A protein surface that mixes acids, bases and greasy side chains is awkward to bind. Burying a charge costs it its water, so a binder has to supply well-placed partners while also fitting the aromatic and aliphatic groups in between. That is the problem on this (S)-ureidoglycine aminohydrolase cupin domain-containing protein, where the site is built largely from beta strands.

The target sequence: MGHSSEQPVKTRFAPGFCVGSRHNSAMNTHAPRLIKLTAQPTGTPDTDHPKPDRLVHGNPLRETWNRVDAALPAGRVYCGVWRCEPGRWRIAMGETERELFTVLLGRCRVHDALGGFEEVGPGEGLYIPPGFAGEFEVLEALTKTYMIAE

The starting design, a 93-residue minibinder: DLPEFTPEDLRRLLREYGREGREYLRRVAEAIDDLAGSERHDAGRQALLREDDDEVSDEEFVERFHHFWRVRAPRFAGGFDSDEEADRYLASL

Backbone model:
């Protein structure tokens, strides 16, 4: 159940009387760190599946180890490692969203709306431009690094 | 016209409603994803939807959501016949 009488327009947010303080992270680091991306990432990934109404076939488990989520002057950048079981589903990039990925293990195809595709295997990468719409197909269980900016 | 969800609007929402405010914004993000059609993994959306990530400050959450909203709102609005319908849908979440 959502907020009753929610008013998403900027002038219609409900007023409140809550304490104005927010709890910041216990540590704000100042020193930047290098982050290595590997085919065998550690830690618990975020997991999901393609939305059912977008599936072409399969129902692949997708695992994401997002290592970077950082502000840019006009956008954000995300970097990490992604793993996916075989399957195929429709994708649509946002109008300002782009991705560069590099395959470490497995094999995939990215299909365009005109019946073409690019197939990508280990050691190869692919740039997916803003506004691209098509289908992502995993032929062999895929592990890729990615950088997404939007 | 679509809701602005300015950073100040979001900060106020989180001040006034705390965790329930974050939960509402997560429902909004999920609804936008359902209607707006991004279909790859979406690291930004996934970060917003993680329920047990208590290390994210309210300030960082606001920045992540505001960015997500800005880049998805045009496509989201295009899924409705009018901005009023979009606003009513968001209010129902």
């Amino acid at each position: 159940m959502g907020h009753s009488s929610e008013q998403p327009v900027k002038t219609r947010f409900a007023p409140g009387f809550c304490v104005g303080s927010r709890h910041n992270s216990a540590m704000n680091t100042h020193a930047p760190r290098l982050i290595k991306l590997t085919a065998q990432p550690t830690g618990t990934p975020d997991t999901d599946h393609p939305k059912p109404d977008r599936l072409v076939h399969g129902n692949p488990l997708r695992e994401t180890w997002n290592r970077v989520d950082a502000a840019l002057p006009a956008g954000r950048v995300y970097c990490g490692v992604w793993r996916c079981e075989p399957g195929r589903w429709r994708i649509a990039m946002g109008e300002t969203e782009r991705e560069l990925f590099t395959v470490l293990l497995g094999r995939c195809r990215v299909h365009d709306a005109l019946g073409g595709f690019e197939e990508v295997g280990p050691g190869e990468g692919l740039y997916i431009p803003p506004g691209f719409a098509g289908e992502f197909e995993v032929l062999e269980a895929l592990t890729k690094t990615y950088m997404i900016a939007e | 016209d679509l809701p602005e969800f300015t950073p100040e609007d979001l900060r106020r929402l989180l001040r006034e409603y705390g965790r329930e405010g974050r939960e509402y914004l997560r429902r909004v993000a999920e609804a936008i994803d359902d209607l707006a059609g991004s279909e790859r993994h979406d690291a930004g959306r996934q970060a917003l939807l993680r329920e047990d990530d208590d290390e994210v400050s309210d300030e960082e959450f606001v920045e992540r959501f505001h960015h997500f909203w800005r880049v998805r709102a045009p496509r989201f609005a295009g899924g409705f016949d009018s901005d009023e319908e979009a606003d009513r849908y968001l209010a129902s979440l």

At the outset, the binder's Glu39, Arg40 and His41 form a loop that lies against the target's Trp82, Trp89, Ile91 and nearby charges. The binder's helix 3 meets target Asp46, Asp48 and Tyr78, while its helix 4 faces target Asp69, Arg76 and Glu150.

Every structure and every change in binding here is computed, not measured. Each variant mutates the working design, the best binder so far, and is compared with it.

## Variant 1: positions 16, 40 and 44

Adding p.Glu16Ser + p.Arg40Ser + p.Gly44Arg to the binder should make binding weaker. Binder Arg40 lies against target Ile91, Met93 and Ile128 and forms a salt bridge with Glu99, a double job that serine is too short to do. Binder Gly44 only grazes target Tyr78, and Glu16 has no lasting contact. The variant cannot be placed reliably on the target, so blaming the lost arginine is only an inference.

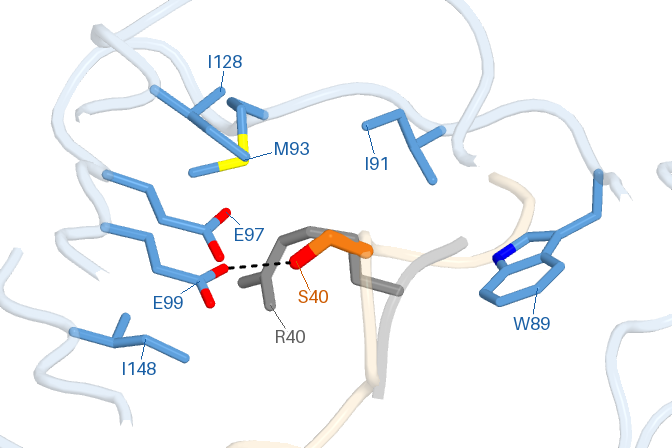
Close-up of p.Arg40Ser near target Ile91, Met93, Glu99 and Ile128, with the old side chain gray, the new one orange and target residues blue. In every panel, a dashed line is a polar contact in that particular model; the text counts only contacts that most of the models share.

## Variant 2: positions 16, 37 and 63

As far as binding the target goes, p.Glu16Leu + p.Gly37Trp + p.Glu63Ile is predicted to be detrimental. Beforehand, binder Gly37 just brushes target Arg54, and binder Glu63 skims target Ala71 and Arg76. Tryptophan might crowd the loop, and isoleucine removes an acid near an arginine, but no dependable bound structure emerges to check either idea.

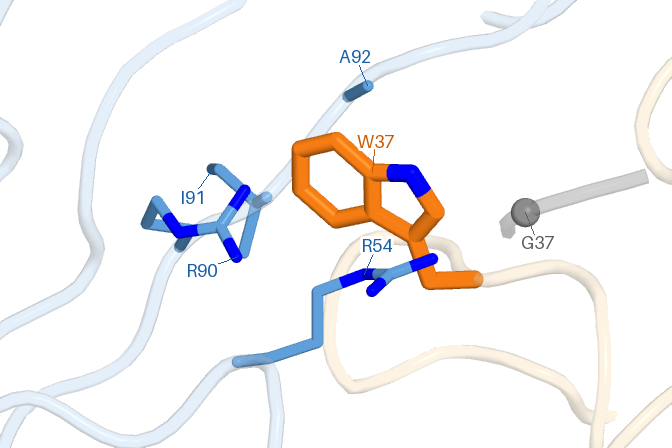
Close-up of p.Gly37Trp with target Arg54, Arg90, Ile91 and Ala92.

## Variant 3: positions 39, 71 and 74

After p.Glu39Asp + p.Val71Ala + p.Pro74Thr, predicted binding is better than that of the working design, and all three mutations carry forward.

Binder Glu39 forms a salt bridge with target Arg54. The shorter Asp39 pairs with target Lys51 and Arg62 instead, hydrogen bonds to the Lys51 backbone and nestles against Arg54 and Trp89. Its own backbone keeps the hydrogen bonds to Arg62 and Trp89. Binder Ala71 touches target Glu150 as valine did, and position 74 has no steady partner either way.

The binder also shifts. Its Ser38 gains a hydrogen bond to target Glu97 and its Arg75 one to the Ala92 backbone. Its Asp42 escapes the like charge of target Glu150, though its Arg45 lets go of target Asp48. The aspartate looks well suited to this basic patch, but the credit belongs to the trio.

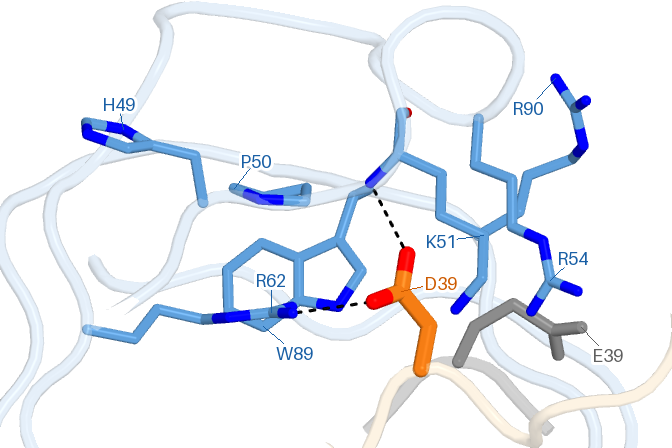
Close-up of p.Glu39Asp with target Lys51, Arg54, Arg62 and Trp89.

## Variant 4: positions 55, 90 and 91

Next comes p.Glu55Val + p.Leu90Phe + p.Ala91Arg. Predicted affinity for the target worsens. Of these binder residues, only Ala91 reaches the target, faintly, at Gly2. The variant has no convincing binding mode, and the old contacts do not explain why.

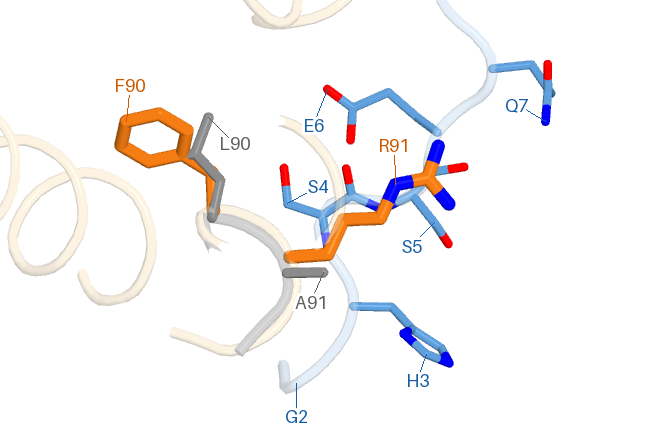
Close-up of p.Leu90Phe + p.Ala91Arg, laid onto the earlier pose, with target Gly2, His3 and Ser4.

## Variant 5: positions 17, 43 and 45

Adding p.Tyr17Phe + p.Ala43Val + p.Arg45His should leave binding about the same. The binder repositions, and its residue 43 moves from target Asp46 and Asp48 to Asn66, Tyr78 and Tyr146, largely aromatic company that suits valine. His45 gives up the arginine's salt bridges to target Glu97 and Glu150, and Phe17 no longer touches target Met1. Binder Gln46 gains a hydrogen bond to target Asp48. Gains and losses may cancel, and the working design stays as it is.

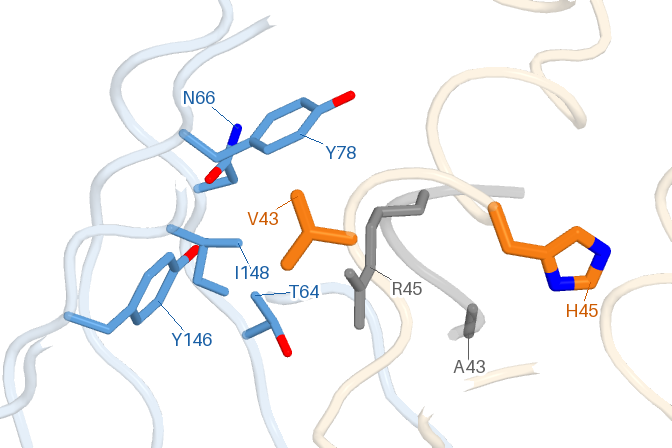
Close-up of p.Ala43Val + p.Arg45His with target Asn66, Tyr78 and Tyr146, the old binder laid onto the new pose.

## Variant 6: position 5

For binding the target, p.Phe5Tyr is expected to be detrimental. Binder Phe5 has no regular partner on the target, and the tyrosine version finds no trustworthy pose. The added hydroxyl might disturb the binder's own packing, but the interface offers no explanation.

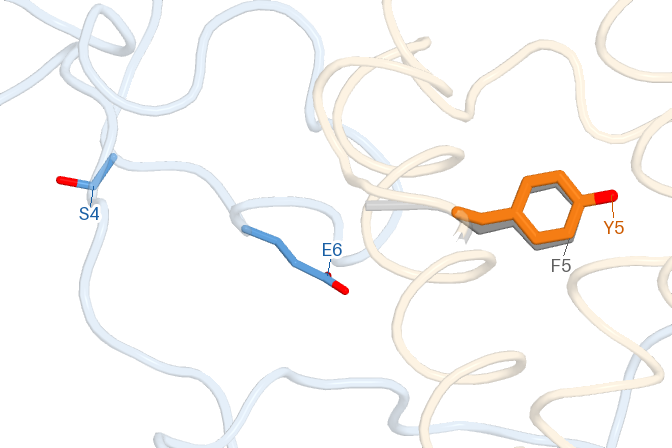
Close-up of p.Phe5Tyr with target Ser4 and Glu6.

## Variant 7: position 63

Modelled binding after p.Glu63Asp is far better than that of the working design, so the mutation is kept. Both acids form a salt bridge with target Arg76, but aspartate is shorter by a methylene group. The pose adjusts: binder Glu60 now pairs with Arg76 too, and binder His67 hydrogen bonds to the backbone of target Gly75. Glu60 also comes near the like charge of target Asp69.

As a lone mutation, this one earns the credit. A reasonable inference is that the shorter acid seats helix 4 where its neighbors can engage as well.

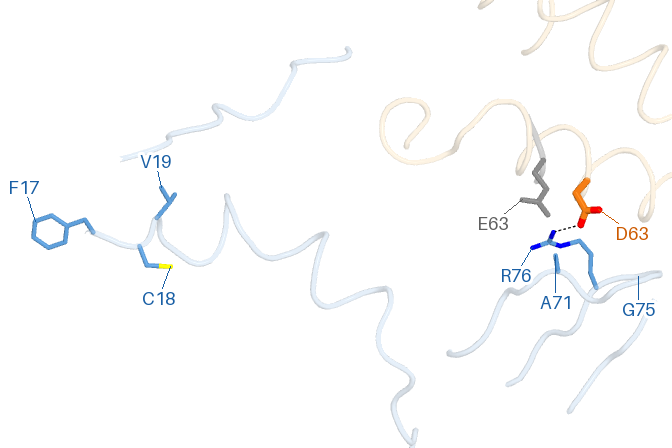
Close-up of p.Glu63Asp with target Ala71, Gly75 and Arg76.

## Variant 8: position 46

With p.Gln46Leu, computed affinity for the target drops. Binder Gln46 rests against target Asp46, whereas leucine holds no steady contact, perhaps because a hydrocarbon is a poor neighbor for a carboxylate. As the pose moves, binder Ala43 trades target Tyr78 for Asp48, and binder Arg45 picks up Tyr78 and a salt bridge to target Glu97. Those gains apparently fall short.

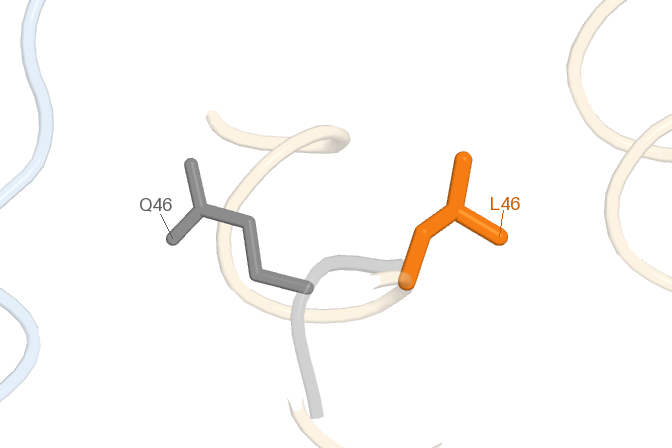
Close-up of p.Gln46Leu, the old binder laid onto the new pose, with no target residue near enough to draw.

## Variant 9: position 51

Introducing p.Glu51Asp should weaken binding. Neither acid at this binder loop position engages the target. The pose shifts, adding a backbone hydrogen bond from binder Asp34 to target Arg54 and a contact between binder Ala71 and target Glu150, neither of which explains a decline. Shortening a glutamate is evidently no general recipe.

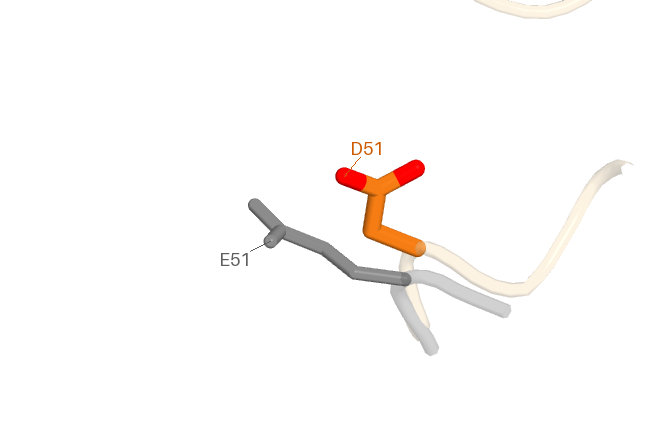
Close-up of p.Glu51Asp, the old binder laid onto the new pose, with no target residue in range.

## Variant 10: position 23

Where binding is concerned, p.Glu23Asn is predicted to hurt. This position in the binder's helix 2 makes no stable target contact before or after. Asparagine favors helices less than glutamate does, which could matter, but the contacts give no answer.

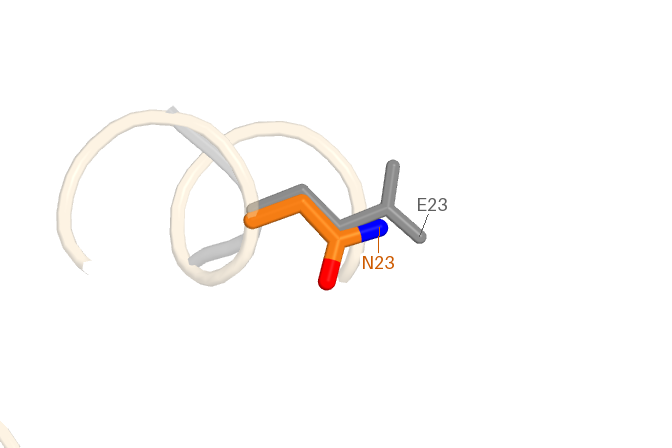
Close-up of p.Glu23Asn, the old binder laid onto the new pose, with no target residue close enough to show.

## Variant 11: positions 19, 60 and 64

After p.Arg19Asn + p.Glu60Ser + p.Arg64Met, expected binding is worse than that of the working design. Binder Glu60 and Arg64 form complementary salt bridges with target Arg76 and Asp69, respectively, though each also sits near a like charge. Ser60 loses touch, Met64 merely leans on Arg76, and position 19 stays out of contact. The attractions may be worth more than the repulsions cost, although no mutation is tested alone.

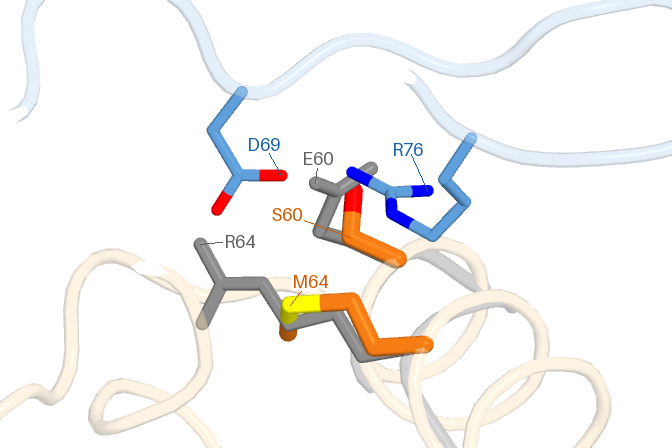
Close-up of p.Glu60Ser + p.Arg64Met with target Asp69 and Arg76, the old binder laid onto the new pose.

## Variant 12: position 5 again

Here p.Phe5Tyr is tried on the working design that now includes Asp63. Predicted affinity falls sharply. Again binder Phe5 has no steady target contact, and the variant cannot be positioned with confidence. The same direction in two backgrounds suggests that phenylalanine matters here indirectly.

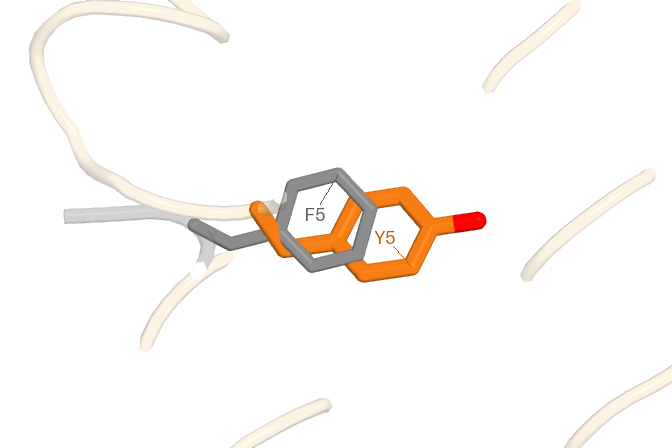
Close-up of p.Phe5Tyr, with no target residue near enough to draw.

## Variant 13: position 4

Adding p.Glu4Arg should make binding tighter, and it joins the working design. The pose shifts, yet neither side chain at this binder position holds on to the target. The charge reversal could act at long range or within the binder itself. No direct contact accounts for the gain.

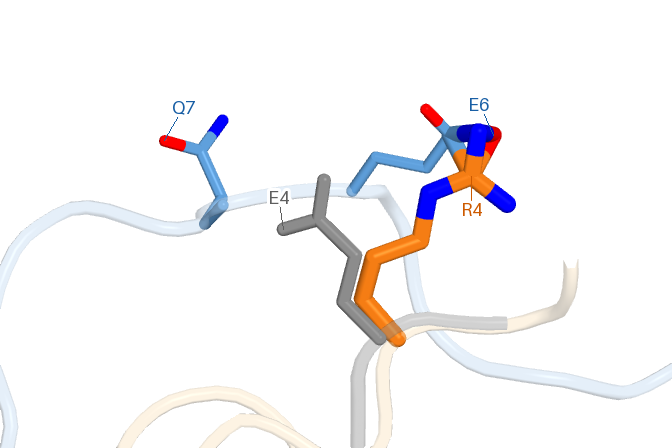
Close-up of p.Glu4Arg with target Glu6 and Gln7, the old binder laid onto the new pose.

## Variant 14: position 43

As for binding the target, p.Ala43Gly is modelled as detrimental. Binder Ala43 presses against target Tyr78, which glycine hardly reaches. The binder moves and its Gln46 gains a hydrogen bond to target Thr64, seemingly too little to compensate. Since valine was tolerated within variant 5, this position probably wants a small nonpolar side chain, for packing or to steady the helix.

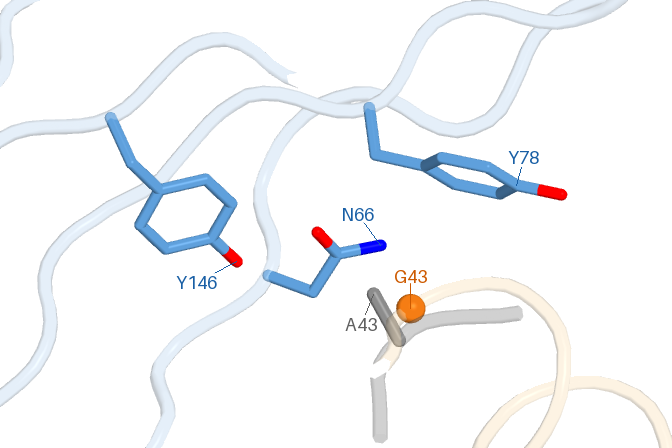
Close-up of p.Ala43Gly with target Asn66, Tyr78 and Tyr146.

## Variant 15: positions 4, 39 and 44

Predicted binding after p.Arg4Lys + p.Asp39Trp + p.Gly44Ile is worse than that of the working design. Binder Trp39 finds plenty of surface, including target Trp82, Trp89, Ile91 and Phe136, but forfeits the aspartate's salt bridges to Lys51 and Arg62. In the shifted pose, binder Arg40 also loses target Ile91, Met93 and Glu99. Binder Ile44 settles against target Tyr78, Glu97 and Glu150, while Lys4 stays out of contact.

The tryptophan seems to take over part of Arg40's space, trading charge pairs for bulk, though its effect is not isolated.

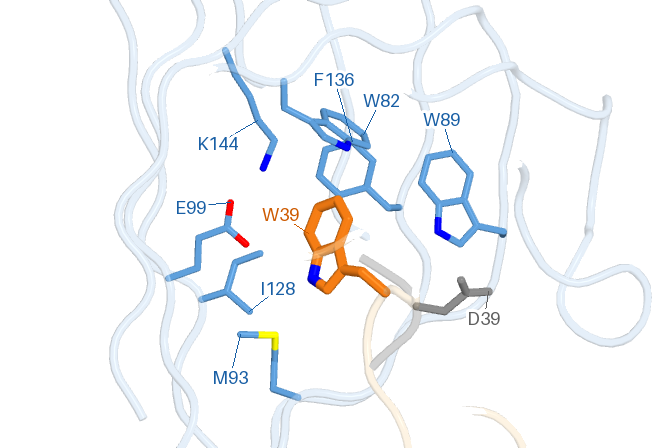
Close-up of p.Asp39Trp with target Trp82, Trp89, Glu99, Phe136 and Lys144.

## Variant 16: positions 9, 64 and 71

Now for p.Asp9Met + p.Arg64Gly + p.Ala71Phe. Computed affinity is much worse. Glycine removes binder Arg64's salt bridge to target Asp69 and may loosen helix 4. Binder Ala71 lies close enough to target Glu95 for their backbones to hydrogen bond, so phenylalanine may not fit. Binder Asp9 has no fixed partner. Without a credible pose for the variant, these causes remain conjecture.

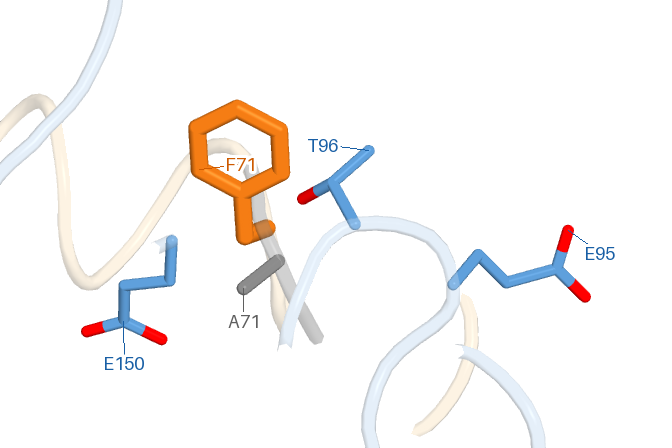
Close-up of p.Ala71Phe with target Glu95, Thr96 and Glu150.

## Variant 17: positions 4, 8 and 72

Adding p.Arg4Lys + p.Glu8Tyr + p.Arg72Asn should make binding far weaker. Binder Arg72 bridges target Glu97 and Glu150, which a short, neutral asparagine cannot do in the same way. That is the most visible suspect, but no reliable complex emerges. Binder positions 4 and 8 lack steady target contacts, yet earlier variants show that such positions can matter.

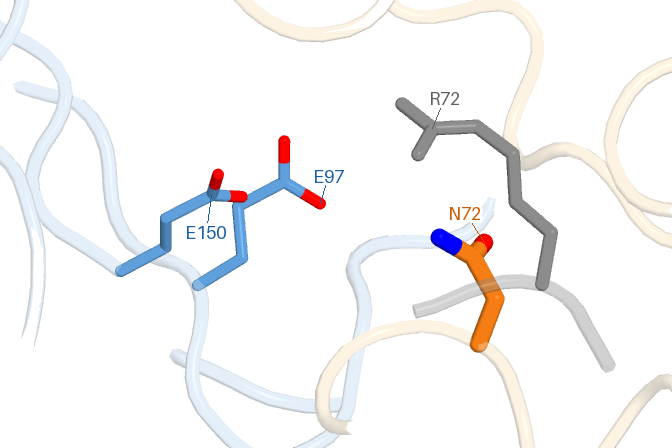
Close-up of p.Arg72Asn with target Glu97 and Glu150.

## What this target wants

The best design overall is variant 13, carrying p.Glu4Arg + p.Glu39Asp + p.Glu63Asp + p.Val71Ala + p.Pro74Thr. It is predicted to bind far better than the starting design, with a confidently modelled interface.

Its sequence: DLPRFTPEDLRRLLREYGREGREYLRRVAEAIDDLAGSDRHDAGRQALLREDDDEVSDEEFVDRFHHFWRARATRFAGGFDSDEEADRYLASL

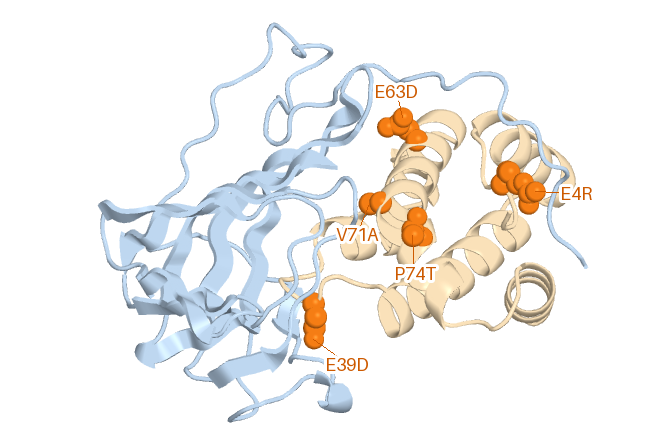
The whole final complex, with the target pale blue, the binder pale orange and side chains that differ from the start as orange spheres.

The predictions favor a binder anchored by its central loop and helix 4. In the loop, they favor a short acid at 39 for target Lys51 and Arg62, and arginine at 40 to lie along target Ile91 and Met93 and reach Glu99. Binder His41 rests on target Trp82 and Tyr146, though it is never varied. Just beyond, they favor a small nonpolar residue at 43 against target Tyr78 and polar glutamine at 46 beside target Asp46.

On helix 4, the clearest preference is aspartate at 63, joined by Glu60 in pairing with target Arg76. Arginine at 64 answers target Asp69, arginine at 72 answers Glu97 and Glu150, and a small residue at 71 sits close to Glu95. Apart from position 63, these helix 4 preferences, like those in the loop, rest on modelled contacts and combined mutations.

The predictions argue against stripping out those charge pairs, putting glycine at 43 or leucine at 46, and probably against bulk at 37, 39, 44 or 71. Away from the interface, they favor Arg4, Phe5, Glu23 and Glu51 in the binder, for reasons the contacts do not reveal.